Client: The target is the divalent-cation tolerance protein CutA: MTTQFKLIFTTCKDNDEARLLAMALIEKKLAACVNILPAMTSIYIWEGEVAEATEVKLLIKTKADKMNDVFLTLKDLHSYEVPEIQVVDVATGNLAYFNWMDEVLH

The starting antibody Fv is: VH: QVQLVQSGAEVKKPGASVKVSCKASGYILRYHYTHWVRQAPGQGLEWMGWIQALLGSINYAQKVQGRVTMTADTSTSTAYMDLRSLRSDDTAVYYCARPATRRNGDVWGQGTTVTVSS VL: DIVMTQTPLSLSVTPGQPASISCKSSQSLVDEQGDTELYWYLQKPGQPPQLLIYEVSNRASGVPDRFSGSGSGTDFTLKISRVEAEDVGIYYCMQDLNKTVTFGQGTKVEIK

Computed backbone of the complex, before any changes:
Amino acid sequence: MTTQFKLIFTTCKDNDEARLLAMALIEKKLAACVNILPAMTSIYIWEGEVAEATEVKLLIKTKADKMNDVFLTLKDLHSYEVPEIQVVDVATGNLAYFNWMDEVLH
Amino acid sequence: QVQLVQSGAEVKKPGASVKVSCKASGYILRYHYTHWVRQAPGQGLEWMGWIQALLGSINYAQKVQGRVTMTADTSTSTAYMDLRSLRSDDTAVYYCARPATRRNGDVWGQGTTVTVSS
Amino acid sequence: DIVMTQTPLSLSVTPGQPASISCKSSQSLVDEQGDTELYWYLQKPGQPPQLLIYEVSNRASGVPDRFSGSGSGTDFTLKISRVEAEDVGIYYCMQDLNKTVTFGQGTKVEIK
């Protein structure tokens, strides 16, 4: 059994995009908190070749009933045509932190 | 319908100021960059700067640094460009624009003619 | 500032013939993601500019396939395979690397 809380991951081109998405989600009350993780190296296959890029990852802390609006906001503002958007269920955690998330997302 | 509608033409004396407005419809201006670009008669495009209201960030082109102020009023979905200490070489058509993203095309205002003459 | 240099500055073309416009930047336009931040705009007479090509070679929505972009690093080309009367106007290359924007001087395309 999982909680109603969700972690949503998305990958941004750079810190400016990450800040825009994070602040938009917070202002819209669609996330209680957005972590902007330091720049990372992504290694992947692109057009048959190994490719490498510097990217920024967002960790979005939200609730199940906000997820659709989070997706719409990310798709609207994201610079990538096919952005990474992955959802992870939160199984358990600190109740006081969850209560705080409920307060800010109400 | 997505559009940018600008204020009307202005005639100014050297040393005066001009404030051009740019009203956004069909999208929320606060969540997008708004650029200002001008074009002197018979000349090319010259970028003046951009504002991002949500981030509270602004970037001005060096040539106009110190004479320009860009603001946005979220309640009216309107961006403003204020150019001070006008000179005759500031005579131009001034455009506001929302740049394209891979998902959304660019949007340009109709342009505002500013004429600076003695 | 990154300087964008277009050649030629003026081009007179017989209808149905190809046209080619060169744009050179004073430094590489490749960002940390490997994307090249080079754009082409067309300004038709009496109109605001409109986007033709984004990131070197991608046509904007509604742009005919007779327009193509190519290039890398600092050297870029816009080609029109068969110029039509509606293609008259001034073509600009533009860069927006590091969130500062510069335009080329423009290339005026006319029908002769």

Consultant: Every structure and binding outcome here comes from prediction, not measurement.

Client: With each chain numbered sequentially, the first step is L to H at heavy-chain position 54, where leucine rests against target L20, M23 and A24. Is that harmful or helpful to the complex?

Consultant: Harmful, by prediction. The variant cannot be placed reliably, so its contacts are unknown. A polar ring probably suits this greasy stretch of helix less well than leucine.

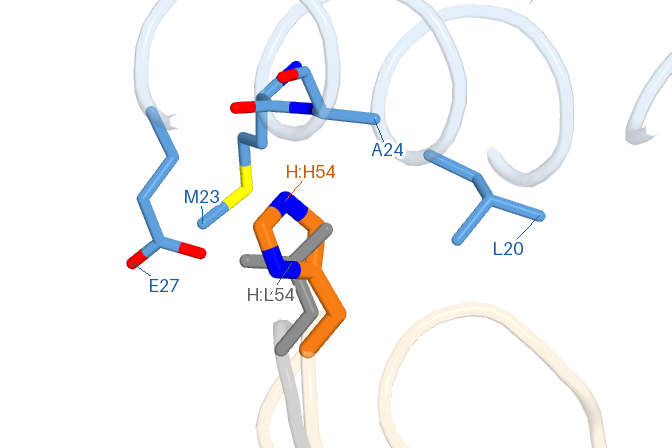
L to H at heavy-chain position 54, with the old side chain gray, the new one orange, and target L20, M23, A24 and E27 blue. Each close-up shows one of several predicted models, with close polar atoms joined by dashes; the description keeps to bonds found in a majority of the models.

Client: Heavy-chain Y31 packs against target A24, E27, K28 and L77 and hydrogen-bonds to E27. Does Y to M at position 31 weaken or strengthen the association?

Consultant: It is predicted to weaken it, and no dependable bound structure emerges. Methionine is hydrophobic but lacks the flat ring and hydroxyl, either of which may matter.

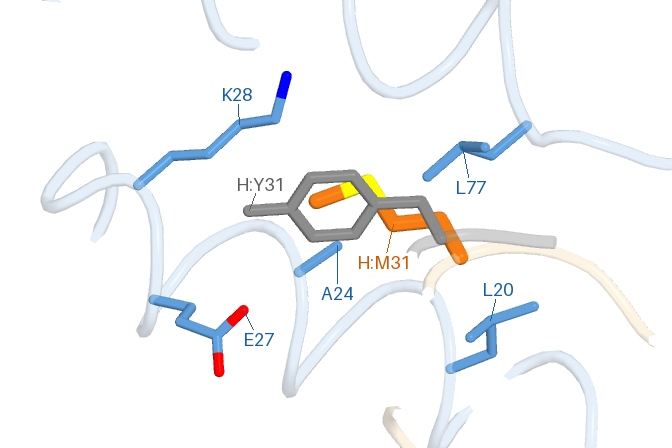
Y to M at heavy-chain position 31, with target L20, A24, E27, K28 and L77.

Client: Next come R to W at heavy-chain position 30 and Q to L at light-chain position 33. The arginine lies against target E27 in a salt bridge, while the glutamine leans on target K13 and hydrogen-bonds to the backbones of K13 and T54. What does the pair do to affinity?

Consultant: It reduces predicted affinity and leaves the binding geometry uncertain. Both edits remove polar groups that have partners, so either could be responsible.

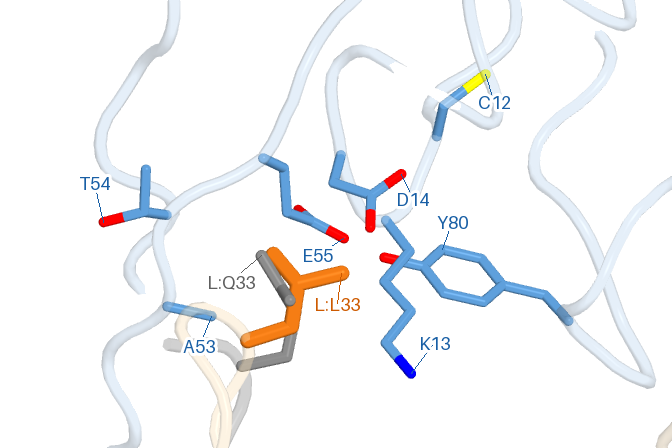
Q to L at light-chain position 33, overlaid on the earlier pose near target K13, D14, A53 and T54.

Client: Is Y to N at heavy-chain position 31 harmful or helpful? It replaces the same tyrosine between target A24, E27, K28 and L77.

Consultant: Harmful in the prediction, with no trustworthy placement, so the start remains the running best. Asparagine can hydrogen-bond but is probably too short to fill the ring's space.

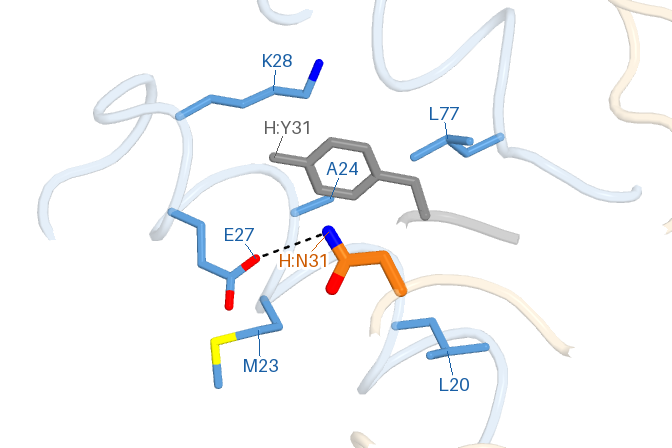
Y to N at heavy-chain position 31, near target A24, E27, K28 and L77.

Client: Light-chain G34 has no consistent target contact. Does G to N at position 34 weaken or strengthen the association?

Consultant: It strengthens the modelled association, and this variant becomes the running best. The asparagine hydrogen-bonds to the backbone of target E52, on a strand, which likely adds an anchor where glycine offers none.

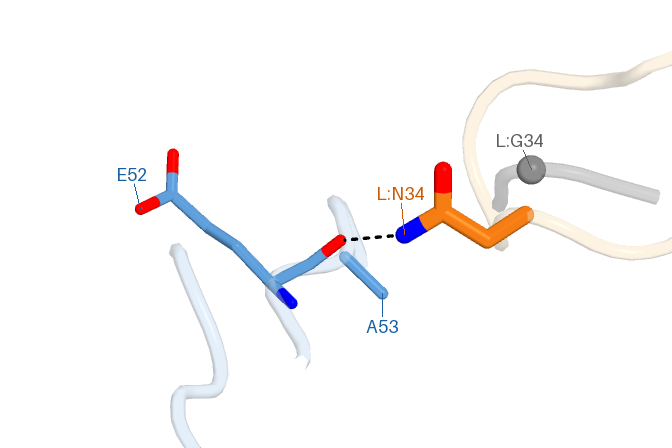
G to N at light-chain position 34, with target E52 and A53.

Client: What does R to Y at heavy-chain position 30 do to affinity? This is the arginine paired with target E27.

Consultant: It sharply reduces predicted affinity, and no reliable pose remains. Tyrosine cannot form the salt bridge. Together with the tryptophan variant, this suggests the site needs positive charge more than bulk.

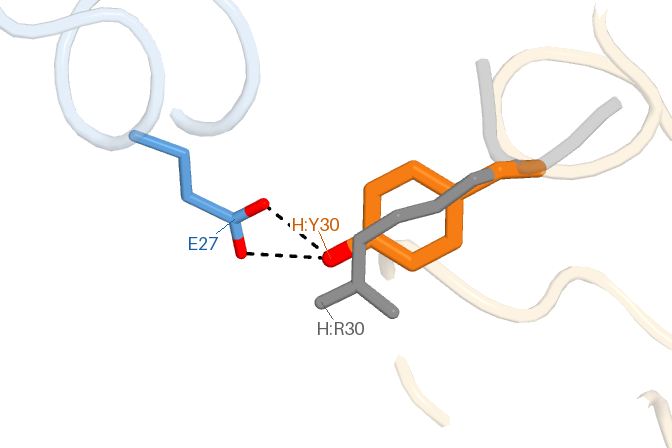
R to Y at heavy-chain position 30, with target E27.

Client: This step combines heavy-chain H to Y at position 32 and R to K at position 103. The histidine grazes target D76 and L77, and the arginine lies against the like-charged target K75. Harmful or helpful?

Consultant: Neither; the prediction is roughly neutral, and the running best stands. The tyrosine hydrogen-bonds to target D76 and packs against L77, while the lysine only brushes K75. Light-chain E32 also loses its backbone hydrogen bond to target T54, so gains and losses may cancel.

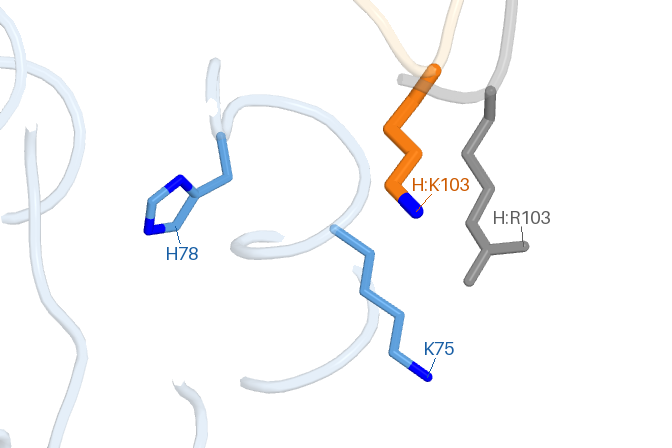
R to K at heavy-chain position 103, with target K75 and H78.

Client: Now take R to Y at heavy-chain position 103, beside target K75, with Y to A at light-chain position 54, a framework residue that just reaches target E81. Do they weaken or strengthen the association?

Consultant: They do neither in the prediction and are not kept. The new tyrosine still rests on target K75, and the alanine has no lasting contact. Heavy-chain L55 gains packing with target D16 and light-chain N34 a hydrogen bond to target Y44, but these additions bring no evident benefit.

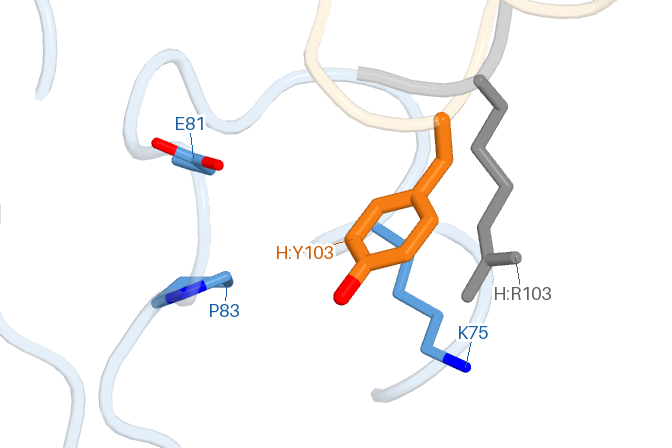
R to Y at heavy-chain position 103, with target K75, E81 and P83.

Client: Light-chain D31 forms a salt bridge with target K13 in the starting design but has no stable contact in the running best. What does D to I at position 31 do to affinity?

Consultant: It leaves predicted affinity about the same and is set aside. Isoleucine makes no stable contact either, which may explain the tolerance, although the backbone bond between light-chain E32 and target T54 disappears.

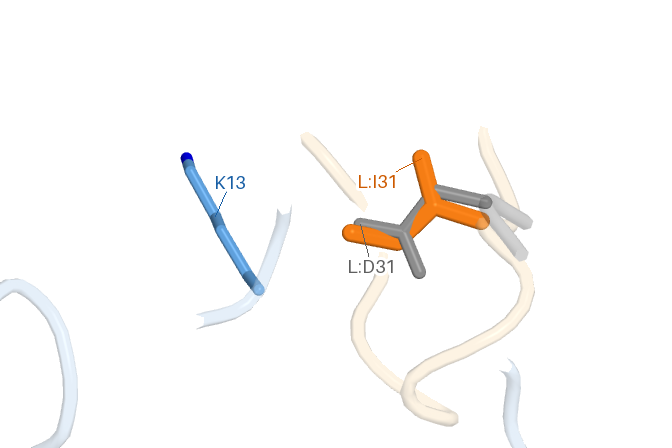
D to I at light-chain position 31, with target K13.

Client: Consider I to T at position 28 and H to R at position 32, both in the first heavy-chain binding loop. The isoleucine has no regular target partner, and the histidine skims target D76 and L77. Harmful or helpful?

Consultant: Helpful, as computed, and both edits enter the running best. The arginine forms a salt bridge with target D76, while the threonine remains without a partner. The charge pairing is the likelier cause, though neither edit is tested alone.

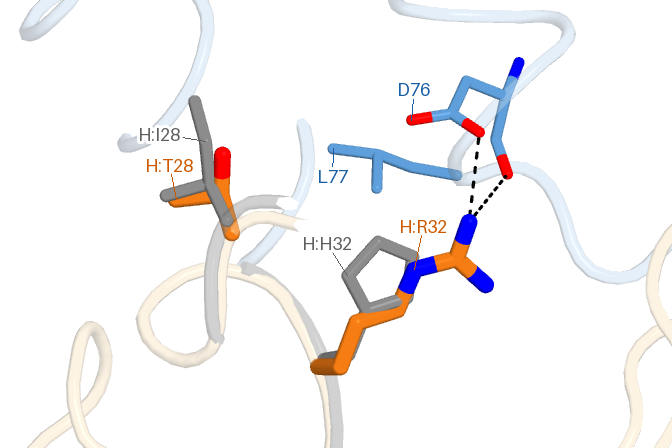
Heavy-chain H to R at position 32 and I to T at position 28, with target D76 and L77.

Client: Do heavy-chain Y to R at position 31 and Y to F at position 33 weaken or strengthen the association? The first tyrosine sits among target A24, E27, K28 and L77, and the second lightly touches target D16 and L20.

Consultant: They greatly weaken the predicted association, with no credible pose. Losing the ring at position 31 is the main suspect, given the methionine and asparagine results, and arginine may also repel target K28. The phenylalanine's share is unknown.

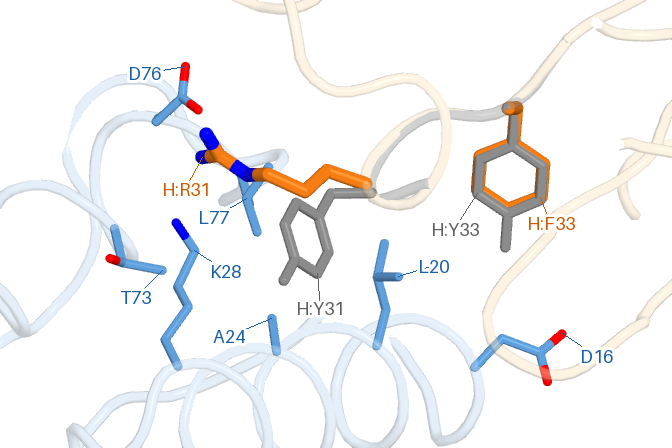
Heavy-chain Y to R at position 31 and Y to F at position 33, overlaid on the earlier pose near target D16, L20, A24, K28 and L77.

Client: What do heavy-chain L to I at position 54 and R to S at position 103 do to affinity? The leucine covers target L20, M23 and A24, and the arginine now rests on target K75 and hydrogen-bonds to its backbone.

Consultant: Computed affinity hardly moves, so neither is carried forward. Isoleucine covers the same patch plus target E27, and serine keeps the backbone bond. Heavy-chain L55 and R102 gain packing with target D16 and Y80, respectively. Each replacement seems to preserve its predecessor's main job.

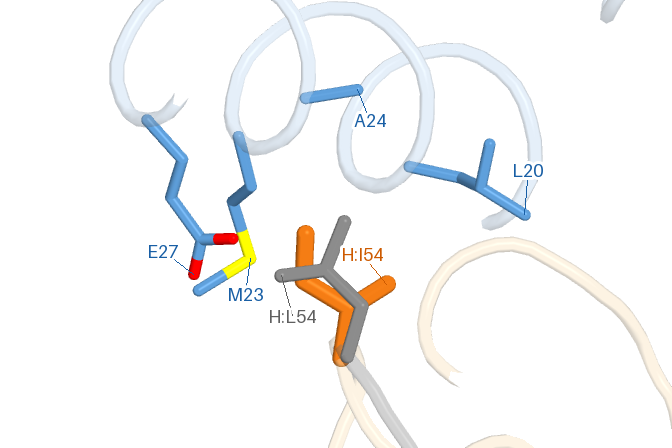
L to I at heavy-chain position 54, with target L20, M23, A24 and E27.

Client: In the third heavy-chain binding loop, R102 lies against target E81. Is R to G at position 102 harmful or helpful?

Consultant: Helpful, by prediction, and it joins the running best. The glycine's backbone hydrogen-bonds to that of target S79. Heavy-chain R103 now packs against target E81, heavy-chain N104 bonds to the backbone of target D76, and light-chain Y54 bonds to target E81. A small, flexible residue probably lets the loop settle closer.

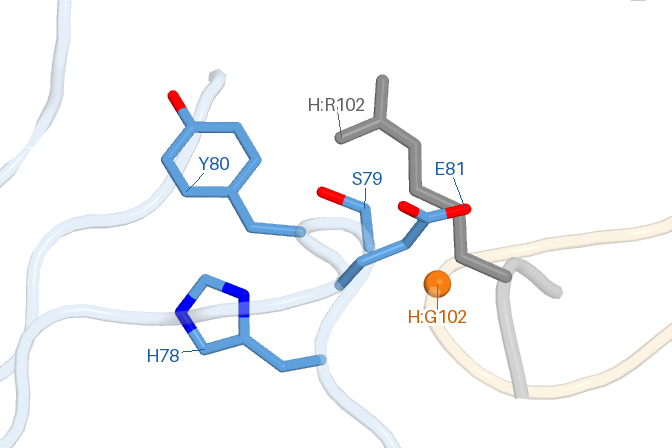
R to G at heavy-chain position 102, with target H78, S79, Y80 and E81.

Client: Light-chain E32 shares a backbone-to-backbone hydrogen bond with target T54. Does E to D at position 32 weaken or strengthen the association?

Consultant: It does neither, as modelled, and the running best is unchanged. The bond persists, presumably because it does not depend on side-chain length.

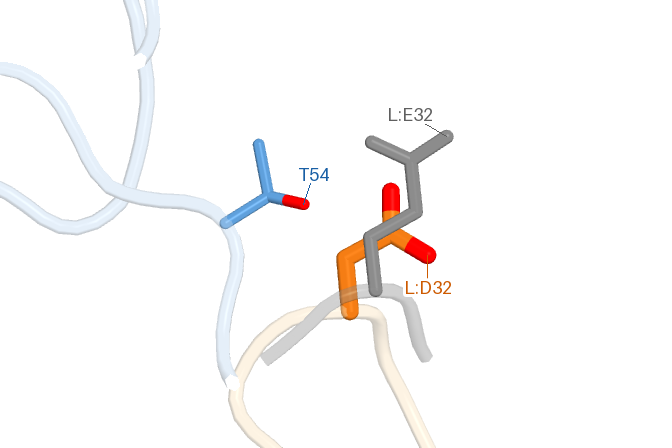
E to D at light-chain position 32, with target T54.

Client: What do L to M at heavy-chain position 55 and E to F at light-chain position 32 do to affinity? The leucine contacts target R19 and L20, and the glutamate has that backbone bond to target T54.

Consultant: They reduce predicted affinity substantially and are dropped. Methionine keeps the same contacts, and heavy-chain Q52 gains packing with target L20. However, phenylalanine loses the backbone bond and merely grazes target A53 and T54, while light-chain K99 loses its salt bridge to target D16. The bulky ring may displace the light chain, though methionine could contribute.

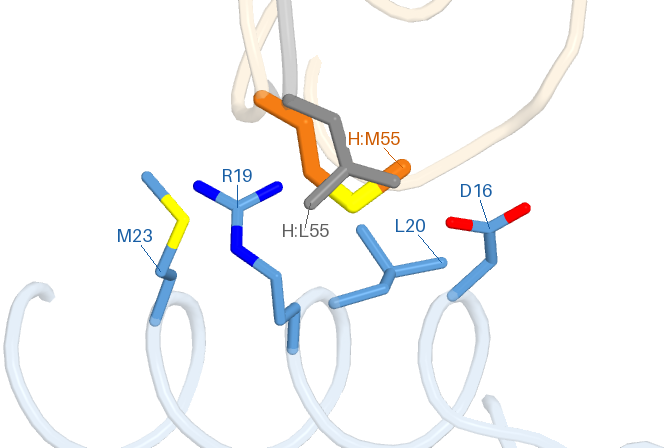
L to M at heavy-chain position 55, with target D16, R19, L20 and M23.

Client: Which design is best overall?

Consultant: The one with light-chain G to N at position 34 and heavy-chain I to T at position 28, H to R at position 32 and R to G at position 102. Its predicted binding ranks far above the start, with moderate confidence in the interface. Its sequence is: VH: QVQLVQSGAEVKKPGASVKVSCKASGYTLRYRYTHWVRQAPGQGLEWMGWIQALLGSINYAQKVQGRVTMTADTSTSTAYMDLRSLRSDDTAVYYCARPATGRNGDVWGQGTTVTVSS VL: DIVMTQTPLSLSVTPGQPASISCKSSQSLVDEQNDTELYWYLQKPGQPPQLLIYEVSNRASGVPDRFSGSGSGTDFTLKISRVEAEDVGIYYCMQDLNKTVTFGQGTKVEIK

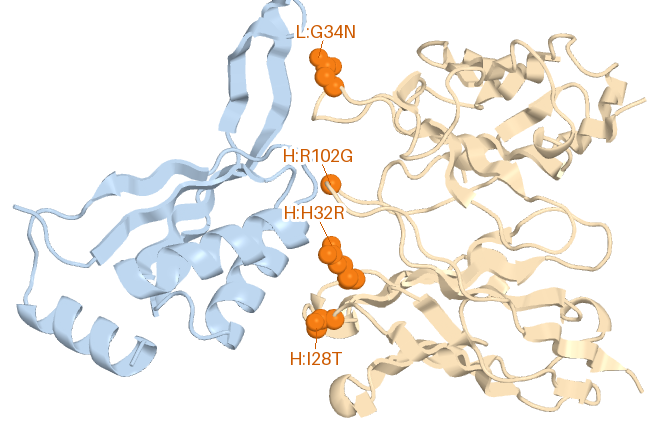
The whole final complex, with the target pale blue, the binder pale orange and side chains that differ from the start as orange spheres.

Client: What does this target want from a binder?

Consultant: On the heavy chain, the predictions favor arginines at positions 30 and 32, paired with target E27 and D76, and a tyrosine between them for packing and hydrogen bonding. They favor aliphatic side chains at 54 and 55 against the target helix around L20, with leucine or isoleucine serving at 54. Glycine suits heavy-chain position 102, while 103 appears tolerant in paired edits.

On the light chain, they favor hydrogen bonds to the target backbone from positions 32 to 34, with glutamate or aspartate followed by glutamine and asparagine. Light-chain K99 supplies a positive charge beside target D14 and D16, though it is never varied.

They argue against aromatics at heavy-chain position 30, replacing heavy-chain Y31, histidine at heavy-chain position 54 and, less certainly, a bulky ring at light-chain position 32.